Scientist: How does the starting design, an antibody Fv, sit on its target, a DUF1797 domain-containing protein from Planococcus?

The target: MKLESIRTFLSTLLEYRGVRITQTFNSEDGKTLIVQCEPSTGELVIREVSSGMAWEYKTLEEAAQFIDSYLHPETPKVNA

The starting design: VH: QVQLQESGPGLVKPSQTLSLTCSFSGFSVSEKFADAGWIRQPSGKGLEWLAYIYWSDSTFYNPSLKSRLTISKDTSKNQVSLKITSVTAADTAVYFCARDDFGTLDYWGQGTLVTVSS VL: DIQMTQSTSSLSASVGDRVTITCRASQRINFLLAWYQQKPGKAVKLLIYYANNLQSGVPSRFSGSGSGTDYTLTISSLQQEDFATYFCQQGKNYPVTFGQGTKLEIK

Folding the sequences together gives this model.
């Protein structure tokens, strides 16, 4: 999944945070992230299914970058 | 160990307000990601989700019942409560509270029967 | 709302049998599917979360599978204590919704 598609899904979660949508992202190595938006703060809350680890990000871009790197664990990241 | 216990009135007359309380042990309702919800099951029927409260106190309600429902949290007592106004016989059910973990209900109470009868 | 359908309301089986219970969603739910066990007078017990993850403390004879709209719970070797009602539940959209239940009766 491309980074821009991830941004689009997250933007939808933020826009519709009052109705609570749960979004999933699957990595190439078979792991799954589930993502929700906390409605009062707008924070994006992310949980990895098999490990139970959880993260939260205050901005769409931070969450999108995390999800992108998670989906593509062997892809080098280049800033700017 | 996480445990939940429902407390309710047993019998409620039509048009009154039904009040339910869920007490948590082994887990604090103020913890991050500590979300809670209420589910009911009328006799011989399926489960119906009613309401959900975030650890941050944001609330969601089943749209079919939203005008009649209020969910609240008391962190000092480690409790979550549900009120249902203007009850009818259709509100007769076993009421469960449960912990919600990203859309999955990982711990439930044993349930409390509420009967709405004249 | 996403409707969850369990087409079989009851099943009878013997100890040692392999049992499969099916659940269908009215739209794709992206593996956001849980299975629960309900016994009379007992707290409901989570068995499977996210379609195929076994909850801690649940015997390994329970497993989940499926994708899209079609999901299954399998008990590989039925035990006497598995007599119960089993519900599926979607967690994709609120309100979360449940299947009607499948009552498993031991012969």
């Amino acid at each position: 999944m491309k980074l821009e598609s991830i941004r689009t899904f997250l933007s939808t979660l933020l826009e519709y945070r009052g109705v609570r949508i749960t979004q999933t992202f699957n990595s190439e190595d078979g792991k799954t992230l589930i993502v929700q938006c906390e409605p009062s703060t707008g924070e994006l809350v992310i949980r990895e299914v098999s490990s139970g680890m959880a993260w939260e990000y205050k901005t769409l871009e931070e969450a999108a970058q995390f999800i992108d790197s998670y989906l593509h664990p062997e892809t080098p990241k280049v800033n700017a | 160990q996480v445990q939940l216990q429902e407390s309710g009135p047993g019998l409620v007359k039509p048009s009154q307000t039904l009040s339910l309380t869920c007490s948590f042990s082994g887990f604090s309702v103020s913890e991050k990601f500590a979300d809670a919800g209420w589910i009911r099951q009328p006799s011989g029927k399926g489960l119906e989700w009613l309401a959900y409260i975030y650890w941050s106190d944001s609330t969601f309600y089943n749209p079919s019942l939203k005008s009649r429902l209020t969910i609240s949290k008391d962190t000092s007592k480690n409790q979550v409560s549900l009120k249902i106004t203007s009850v009818t016989a259709a509100d007769t059910a076993v009421y469960f509270c449960a912990r919600d973990d990203f859309g999955t209900l990982d711990y439930w109470g044993q349930g409390t029967l509420v009967t709405v009868s004249s | 709302d996403i409707q969850m359908t369990q087409s079989t309301s009851s099943l009878s089986a013997s100890v040692g049998d392999r049992v499969t219970i099916t659940c269908r969603a009215s739209q794709r739910i992206n593996f956001l599917l849980a299975w629960y066990q309900q016994k009379p007078g007992k707290a409901v017990k989570l068995l499977i979360y996210y379609a195929n993850n076994l909850q801690s403390g649940v015997p390994s004879r329970f497993s989940g599978s499926g994708s899209g709209t079609d999901y299954t719970l399998t008990i590989s070797s039925l035990q006497q204590e598995d007599f119960a009602t089993y519900f599926c539940q979607q967690g994709k959209n609120y309100p979360v919704t449940f299947g009607q239940g499948t009552k498993l009766e031991i012969k």

Colleague: The structures and outcomes here are a structural model's predictions, plausible but untested. Numbering is sequential along each chain; binder residues carry VH or VL, and the rest are the target's.

VH Phe102 lies across the target's strands, on Ile34, Gln36, Val45 and Arg47, and VH Asp101 forms a salt bridge with Arg47. CDR-H2 meets the loop residues Arg20, Pro39 and Ser40, along with Glu38. CDR-L3 pairs its backbone with that of Arg20 and Thr22.

Scientist: What happens in the first round, with VH F102L?

Colleague: The calculation disfavors it, so the starting design remains the parent sequence. Phenylalanine rests on the strands around Ile34 and Val45, while leucine cannot be placed reliably. The broad ring may suit this surface better, but there are no dependable new contacts to compare.

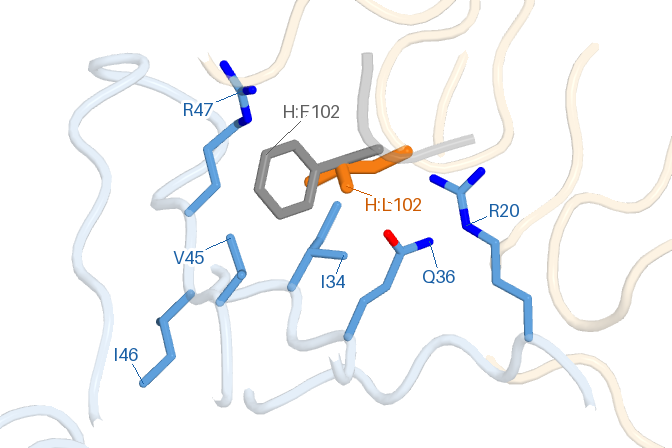
VH F102L, with the old side chain gray, the new one orange, and target residues including Ile34, Gln36, Val45 and Arg47 blue. Each close-up shows one of several predicted models, with close polar atoms joined by dashes; the text follows the consensus of the predictions, so the two can differ.

Scientist: And VL Y94T, in CDR-L3?

Colleague: It is strongly favored and becomes the parent sequence. Threonine keeps tyrosine's backbone pairing and packing with Arg20 and adds a hydrogen bond to that residue's backbone, probably because its hydroxyl sits so close to the main chain. Elsewhere, VH Asp100 gains a salt bridge with Arg20, and VH Tyr54 shifts its hydrogen bond from Arg20 to Gln36.

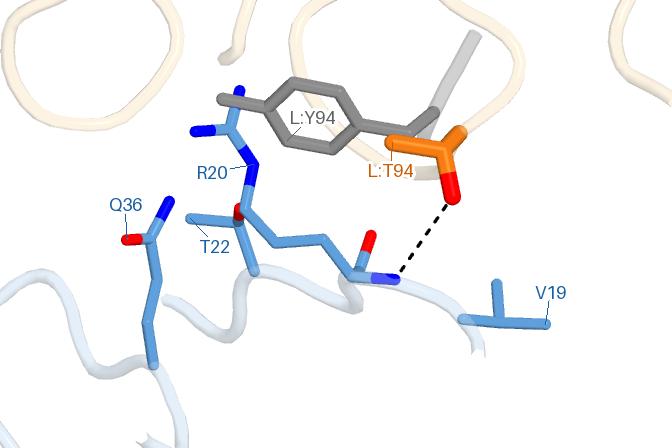
VL Y94T with target Val19, Arg20, Thr22 and Gln36.

Scientist: What about VH S58T, in CDR-H2?

Colleague: That substitution is disfavored and dropped. Both serine and threonine hydrogen-bond to Glu38 and Ser40 and lie against Pro39, so the contacts don't explain the difference.

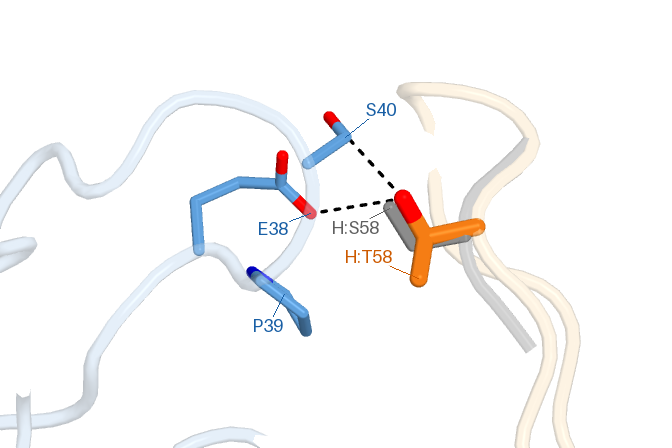
VH S58T beside target Glu38, Pro39 and Ser40.

Scientist: How does VL N93I fare?

Colleague: The calculation favors it, and it joins the parent sequence. In this CDR-L3 position asparagine only grazes Arg20, Ile21 and Thr22, whereas isoleucine settles against Val19 and Ile21. Covering those nonpolar loop residues seems to outweigh the loss of a hydrogen bond from the VL Lys92 side chain.

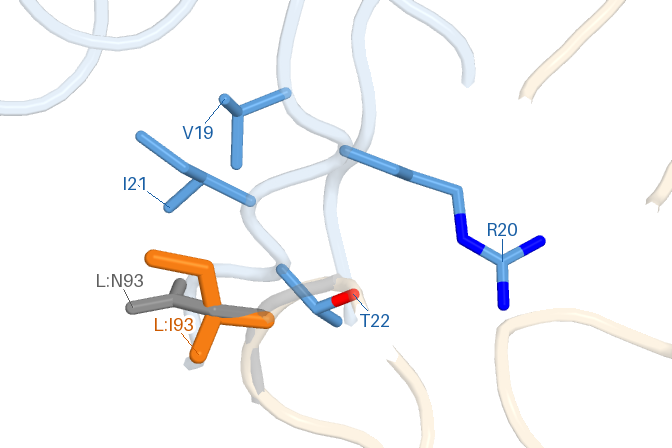
VL N93I along the target's Val19 to Thr22 stretch.

Scientist: Suppose VH W55L and VL K92G come together.

Colleague: The pair is strongly disfavored, and neither is kept. VH Trp55 leans on Glu38, but leucine finds no lasting contact. VL Gly92 retains the backbone bond with Thr22. Elsewhere, Arg20 loses a salt bridge with VH Asp35 and a hydrogen bond with VH Tyr52. A smaller side chain in CDR-H2 or a more flexible CDR-L3 could be responsible; this round cannot separate them.

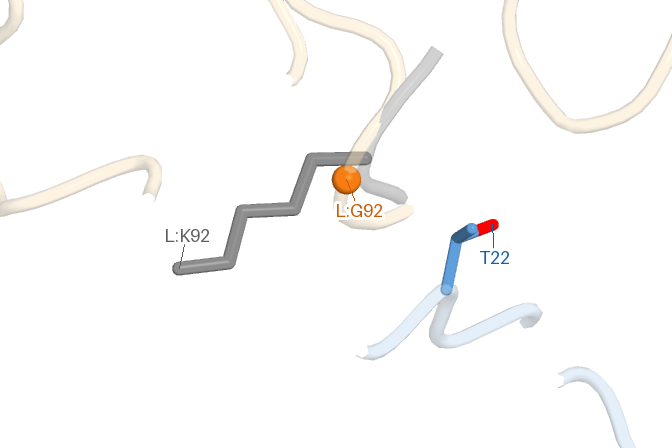
VL K92G with target Thr22.

Scientist: What of VH F33N with VH D101Q?

Colleague: Together they are disfavored, so the parent sequence stands. VH Phe33, in CDR-H1, covers the target's Val45, Ala54, Trp55 and Glu56, and asparagine holds none of them steadily. In CDR-H3, neutral glutamine merely brushes Arg47, where aspartate makes a salt bridge. Either loss could account for the result.

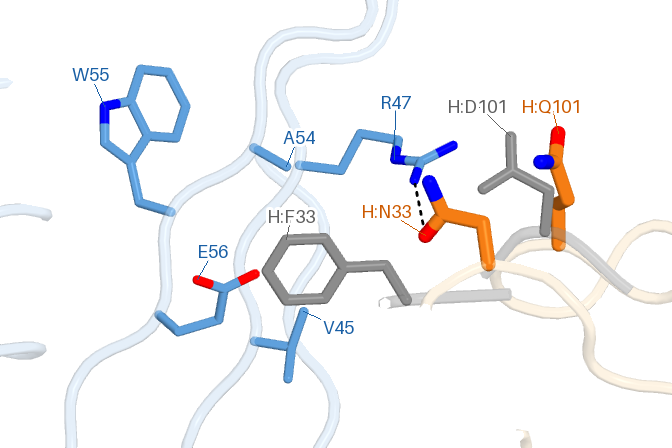
VH F33N and VH D101Q with target Val45, Arg47, Ala54, Trp55 and Glu56.

Scientist: And VH Y52W with VH F102W?

Colleague: The calculation strongly disfavors this pair, and it is set aside. VH Trp52 still touches Arg20 but lacks tyrosine's hydrogen bond to it. VH Trp102 reaches the same residues as phenylalanine, while VL Leu32 loses Ile34 and VL Tyr49 loses Val49. The larger rings may crowd their neighbors, though neither can be blamed alone.

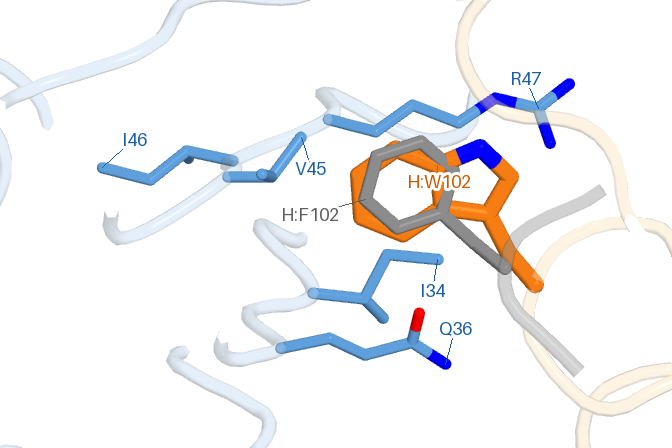
VH F102W with target Ile34, Gln36, Val45, Ile46 and Arg47.

Scientist: What does VL L32Y do, in CDR-L1?

Colleague: It is strongly disfavored, so leucine stays. Leucine touches Thr22, Thr24 and Ile34; tyrosine gives up Thr24. Contacts also disappear on the other chain, including the hydrogen bond from VH Tyr52 to Arg20, which suggests that the extra bulk shifts how the Fv sits.

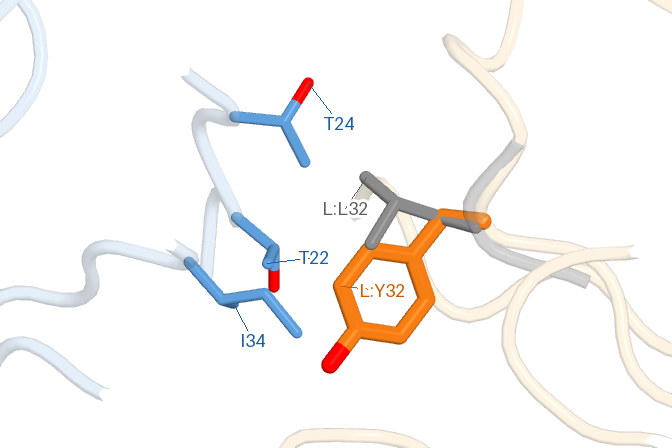
VL L32Y beside target Thr22, Thr24 and Ile34.

Scientist: How about VH F102Q?

Colleague: Glutamine is strongly disfavored and isn't carried forward. It keeps Ile34, Gln36 and Arg47 but loses the ring's contacts with Val45 and Ile46. A slim polar side chain is probably poor cover for these hydrophobic strand residues.

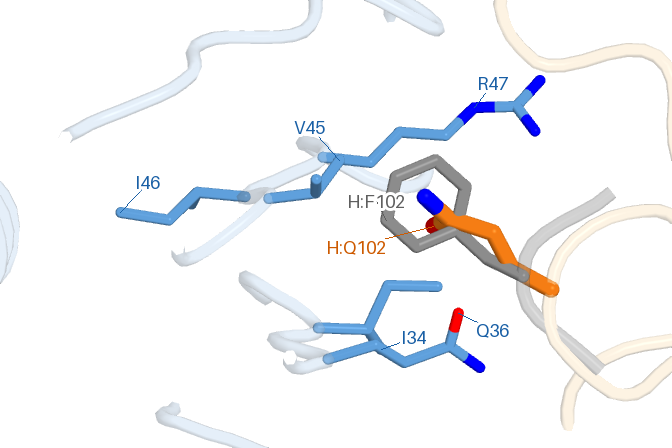
VH F102Q with the target's Ile34, Gln36 and Val45 to Arg47.

Scientist: What comes of VH A34Y together with VH Y54S?

Colleague: The calculation favors them, and both enter the parent sequence. In CDR-H1, VH Ala34 has no stable contact, and tyrosine only just reaches Arg47. In CDR-H2, VH Tyr54 lies against Arg20, Glu38 and Pro39, while serine hydrogen-bonds to Glu38. VH Ser56 and VH Ser58 gain hydrogen bonds to Ser40, although VH Tyr52 lets go of Arg20. The smaller residue may let CDR-H2 settle closer, but neither substitution is seen alone.

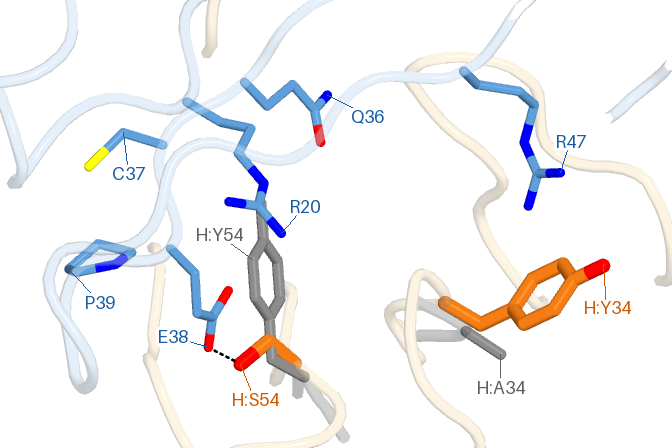
VH Y54S and VH A34Y with target residues including Arg20, Glu38, Pro39 and Arg47.

Scientist: And VH F102E on that background?

Colleague: It is strongly disfavored, and phenylalanine remains. Glutamate touches Ile34, Gln36 and Arg47 but, like glutamine, misses Val45 and Ile46. Its charge yields no salt bridge with Arg47, so there seems to be little to offset the lost nonpolar contact.

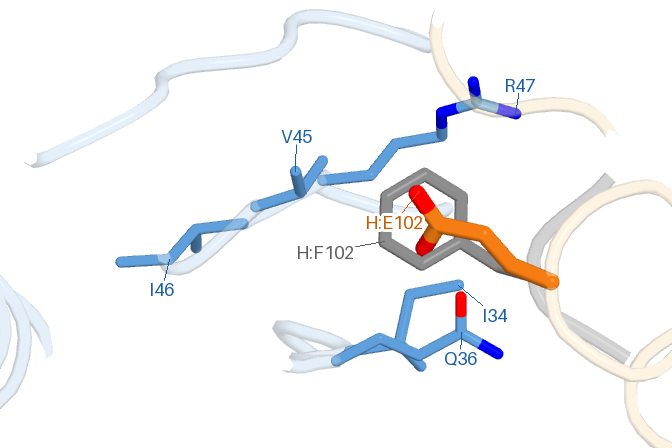
VH F102E among target Ile34, Gln36, Val45, Ile46 and Arg47.

Scientist: Where does VL K92R land?

Colleague: About level with the parent sequence, which keeps lysine. Both residues pair backbone to backbone with Thr22. Arginine adds a side-chain hydrogen bond to the same residue's backbone, with no evident benefit.

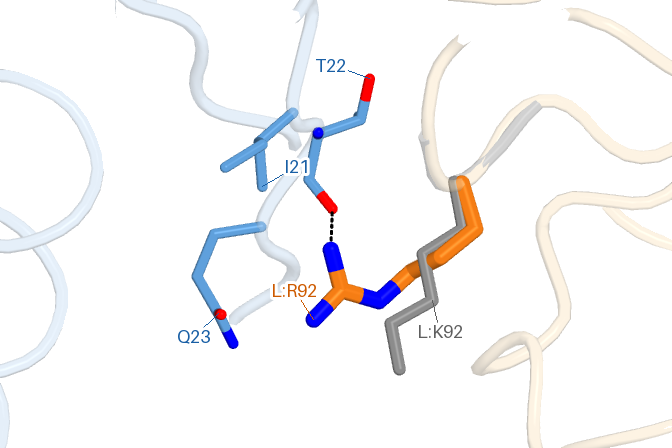
VL K92R near target Ile21, Thr22 and Gln23.

Scientist: What about VH F60V, in CDR-H2?

Colleague: The calculation has no real preference, so the parent sequence is unchanged. Phenylalanine spreads over Gly18, Val19, Arg20 and Pro39, while valine hardly reaches the target. The contacts don't explain why that costs so little.

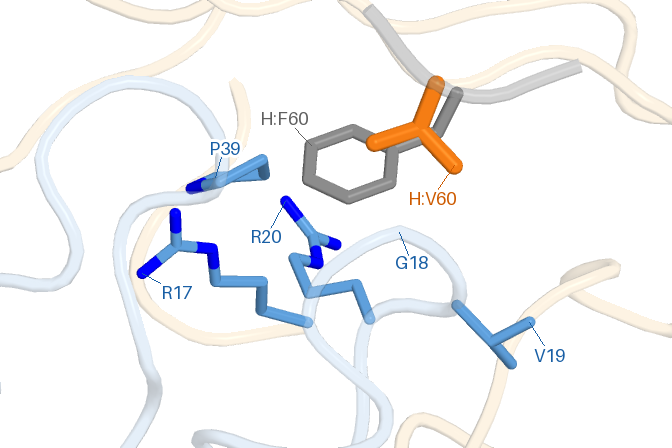
VH F60V with target Arg17 to Arg20 and Pro39.

Scientist: And VH W55Y with VL F31G?

Colleague: They are neither favored nor disfavored, and aren't adopted. VH Tyr55 keeps tryptophan's contact with Glu38 but not with Val45. VL position 31, in CDR-L1, has no persistent target contact either way. An aromatic ring against Glu38 may be enough, although the two effects could also cancel.

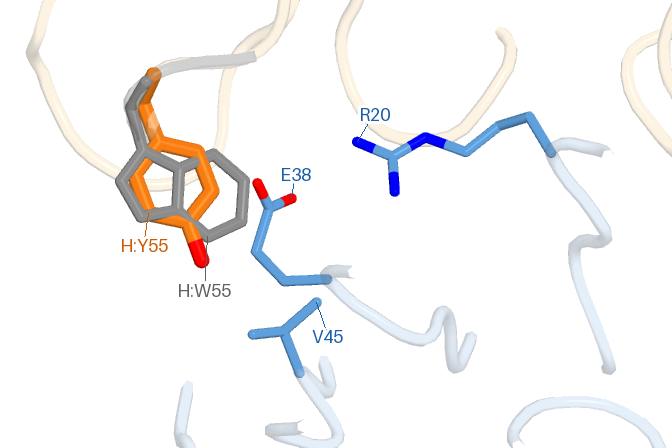
VH W55Y with target Arg20, Glu38 and Val45.

Scientist: How does VL K92L compare?

Colleague: It makes essentially no difference, and lysine stays. The backbone bond with Thr22 survives, as it does with arginine and glycine, so this contact seems to depend little on the side chain.

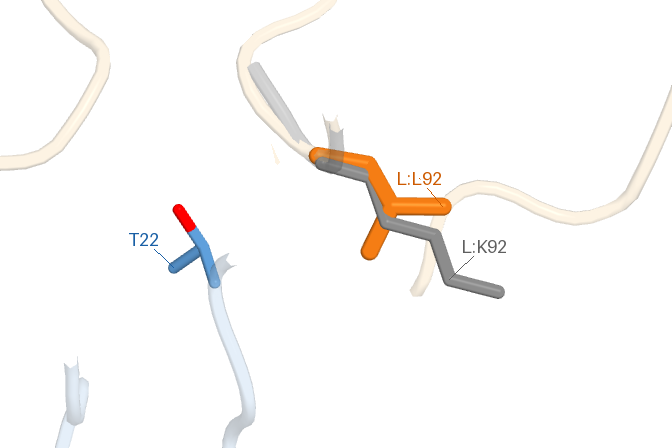
VL K92L beside target Thr22.

Scientist: Which design comes out best overall?

Colleague: The one carrying VL Y94T, VL N93I, VH A34Y and VH Y54S. The calculation strongly favors it over the start, and its interface is predicted with confidence.

Its sequence: VH: QVQLQESGPGLVKPSQTLSLTCSFSGFSVSEKFYDAGWIRQPSGKGLEWLAYISWSDSTFYNPSLKSRLTISKDTSKNQVSLKITSVTAADTAVYFCARDDFGTLDYWGQGTLVTVSS VL: DIQMTQSTSSLSASVGDRVTITCRASQRINFLLAWYQQKPGKAVKLLIYYANNLQSGVPSRFSGSGSGTDYTLTISSLQQEDFATYFCQQGKITPVTFGQGTKLEIK

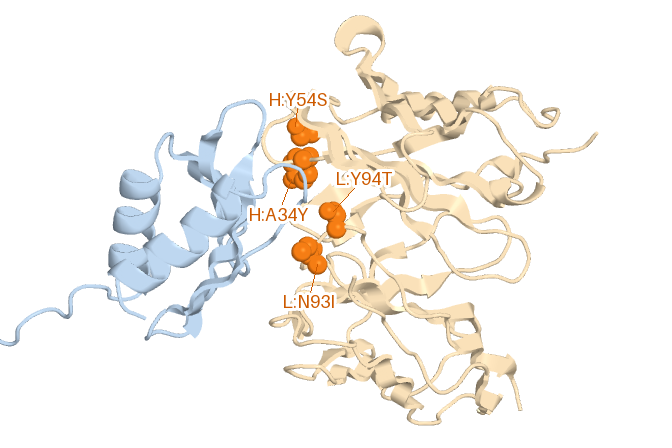
The whole final complex, with the target pale blue, the binder pale orange and the side chains that differ from the start as orange spheres.

Scientist: So what does this target want from a binder?

Colleague: On the strands, the predictions favor phenylalanine at VH 102, over Ile34, Val45 and Ile46, and leucine rather than tyrosine at VL 32. Along the Val19 to Thr22 loop, they favor backbone pairing supported by a hydrophobic isoleucine at VL 93 and threonine's short hydroxyl-bearing side chain at VL 94.

The evidence from paired substitutions is less direct. It supports serine at VH 54, facing Glu38, together with tyrosine at VH 34. It also suggests keeping aromatic rings at VH 33 and VH 55 and an acid at VH 101, opposite Arg47. There is some freedom at VL 92, which accepts arginine or leucine, and at VH 60, which accepts valine.

The predictions argue against threonine at VH 58 and leucine at VH 102, and more strongly against a bulky ring at VL 32 or a polar or acidic side chain at VH 102.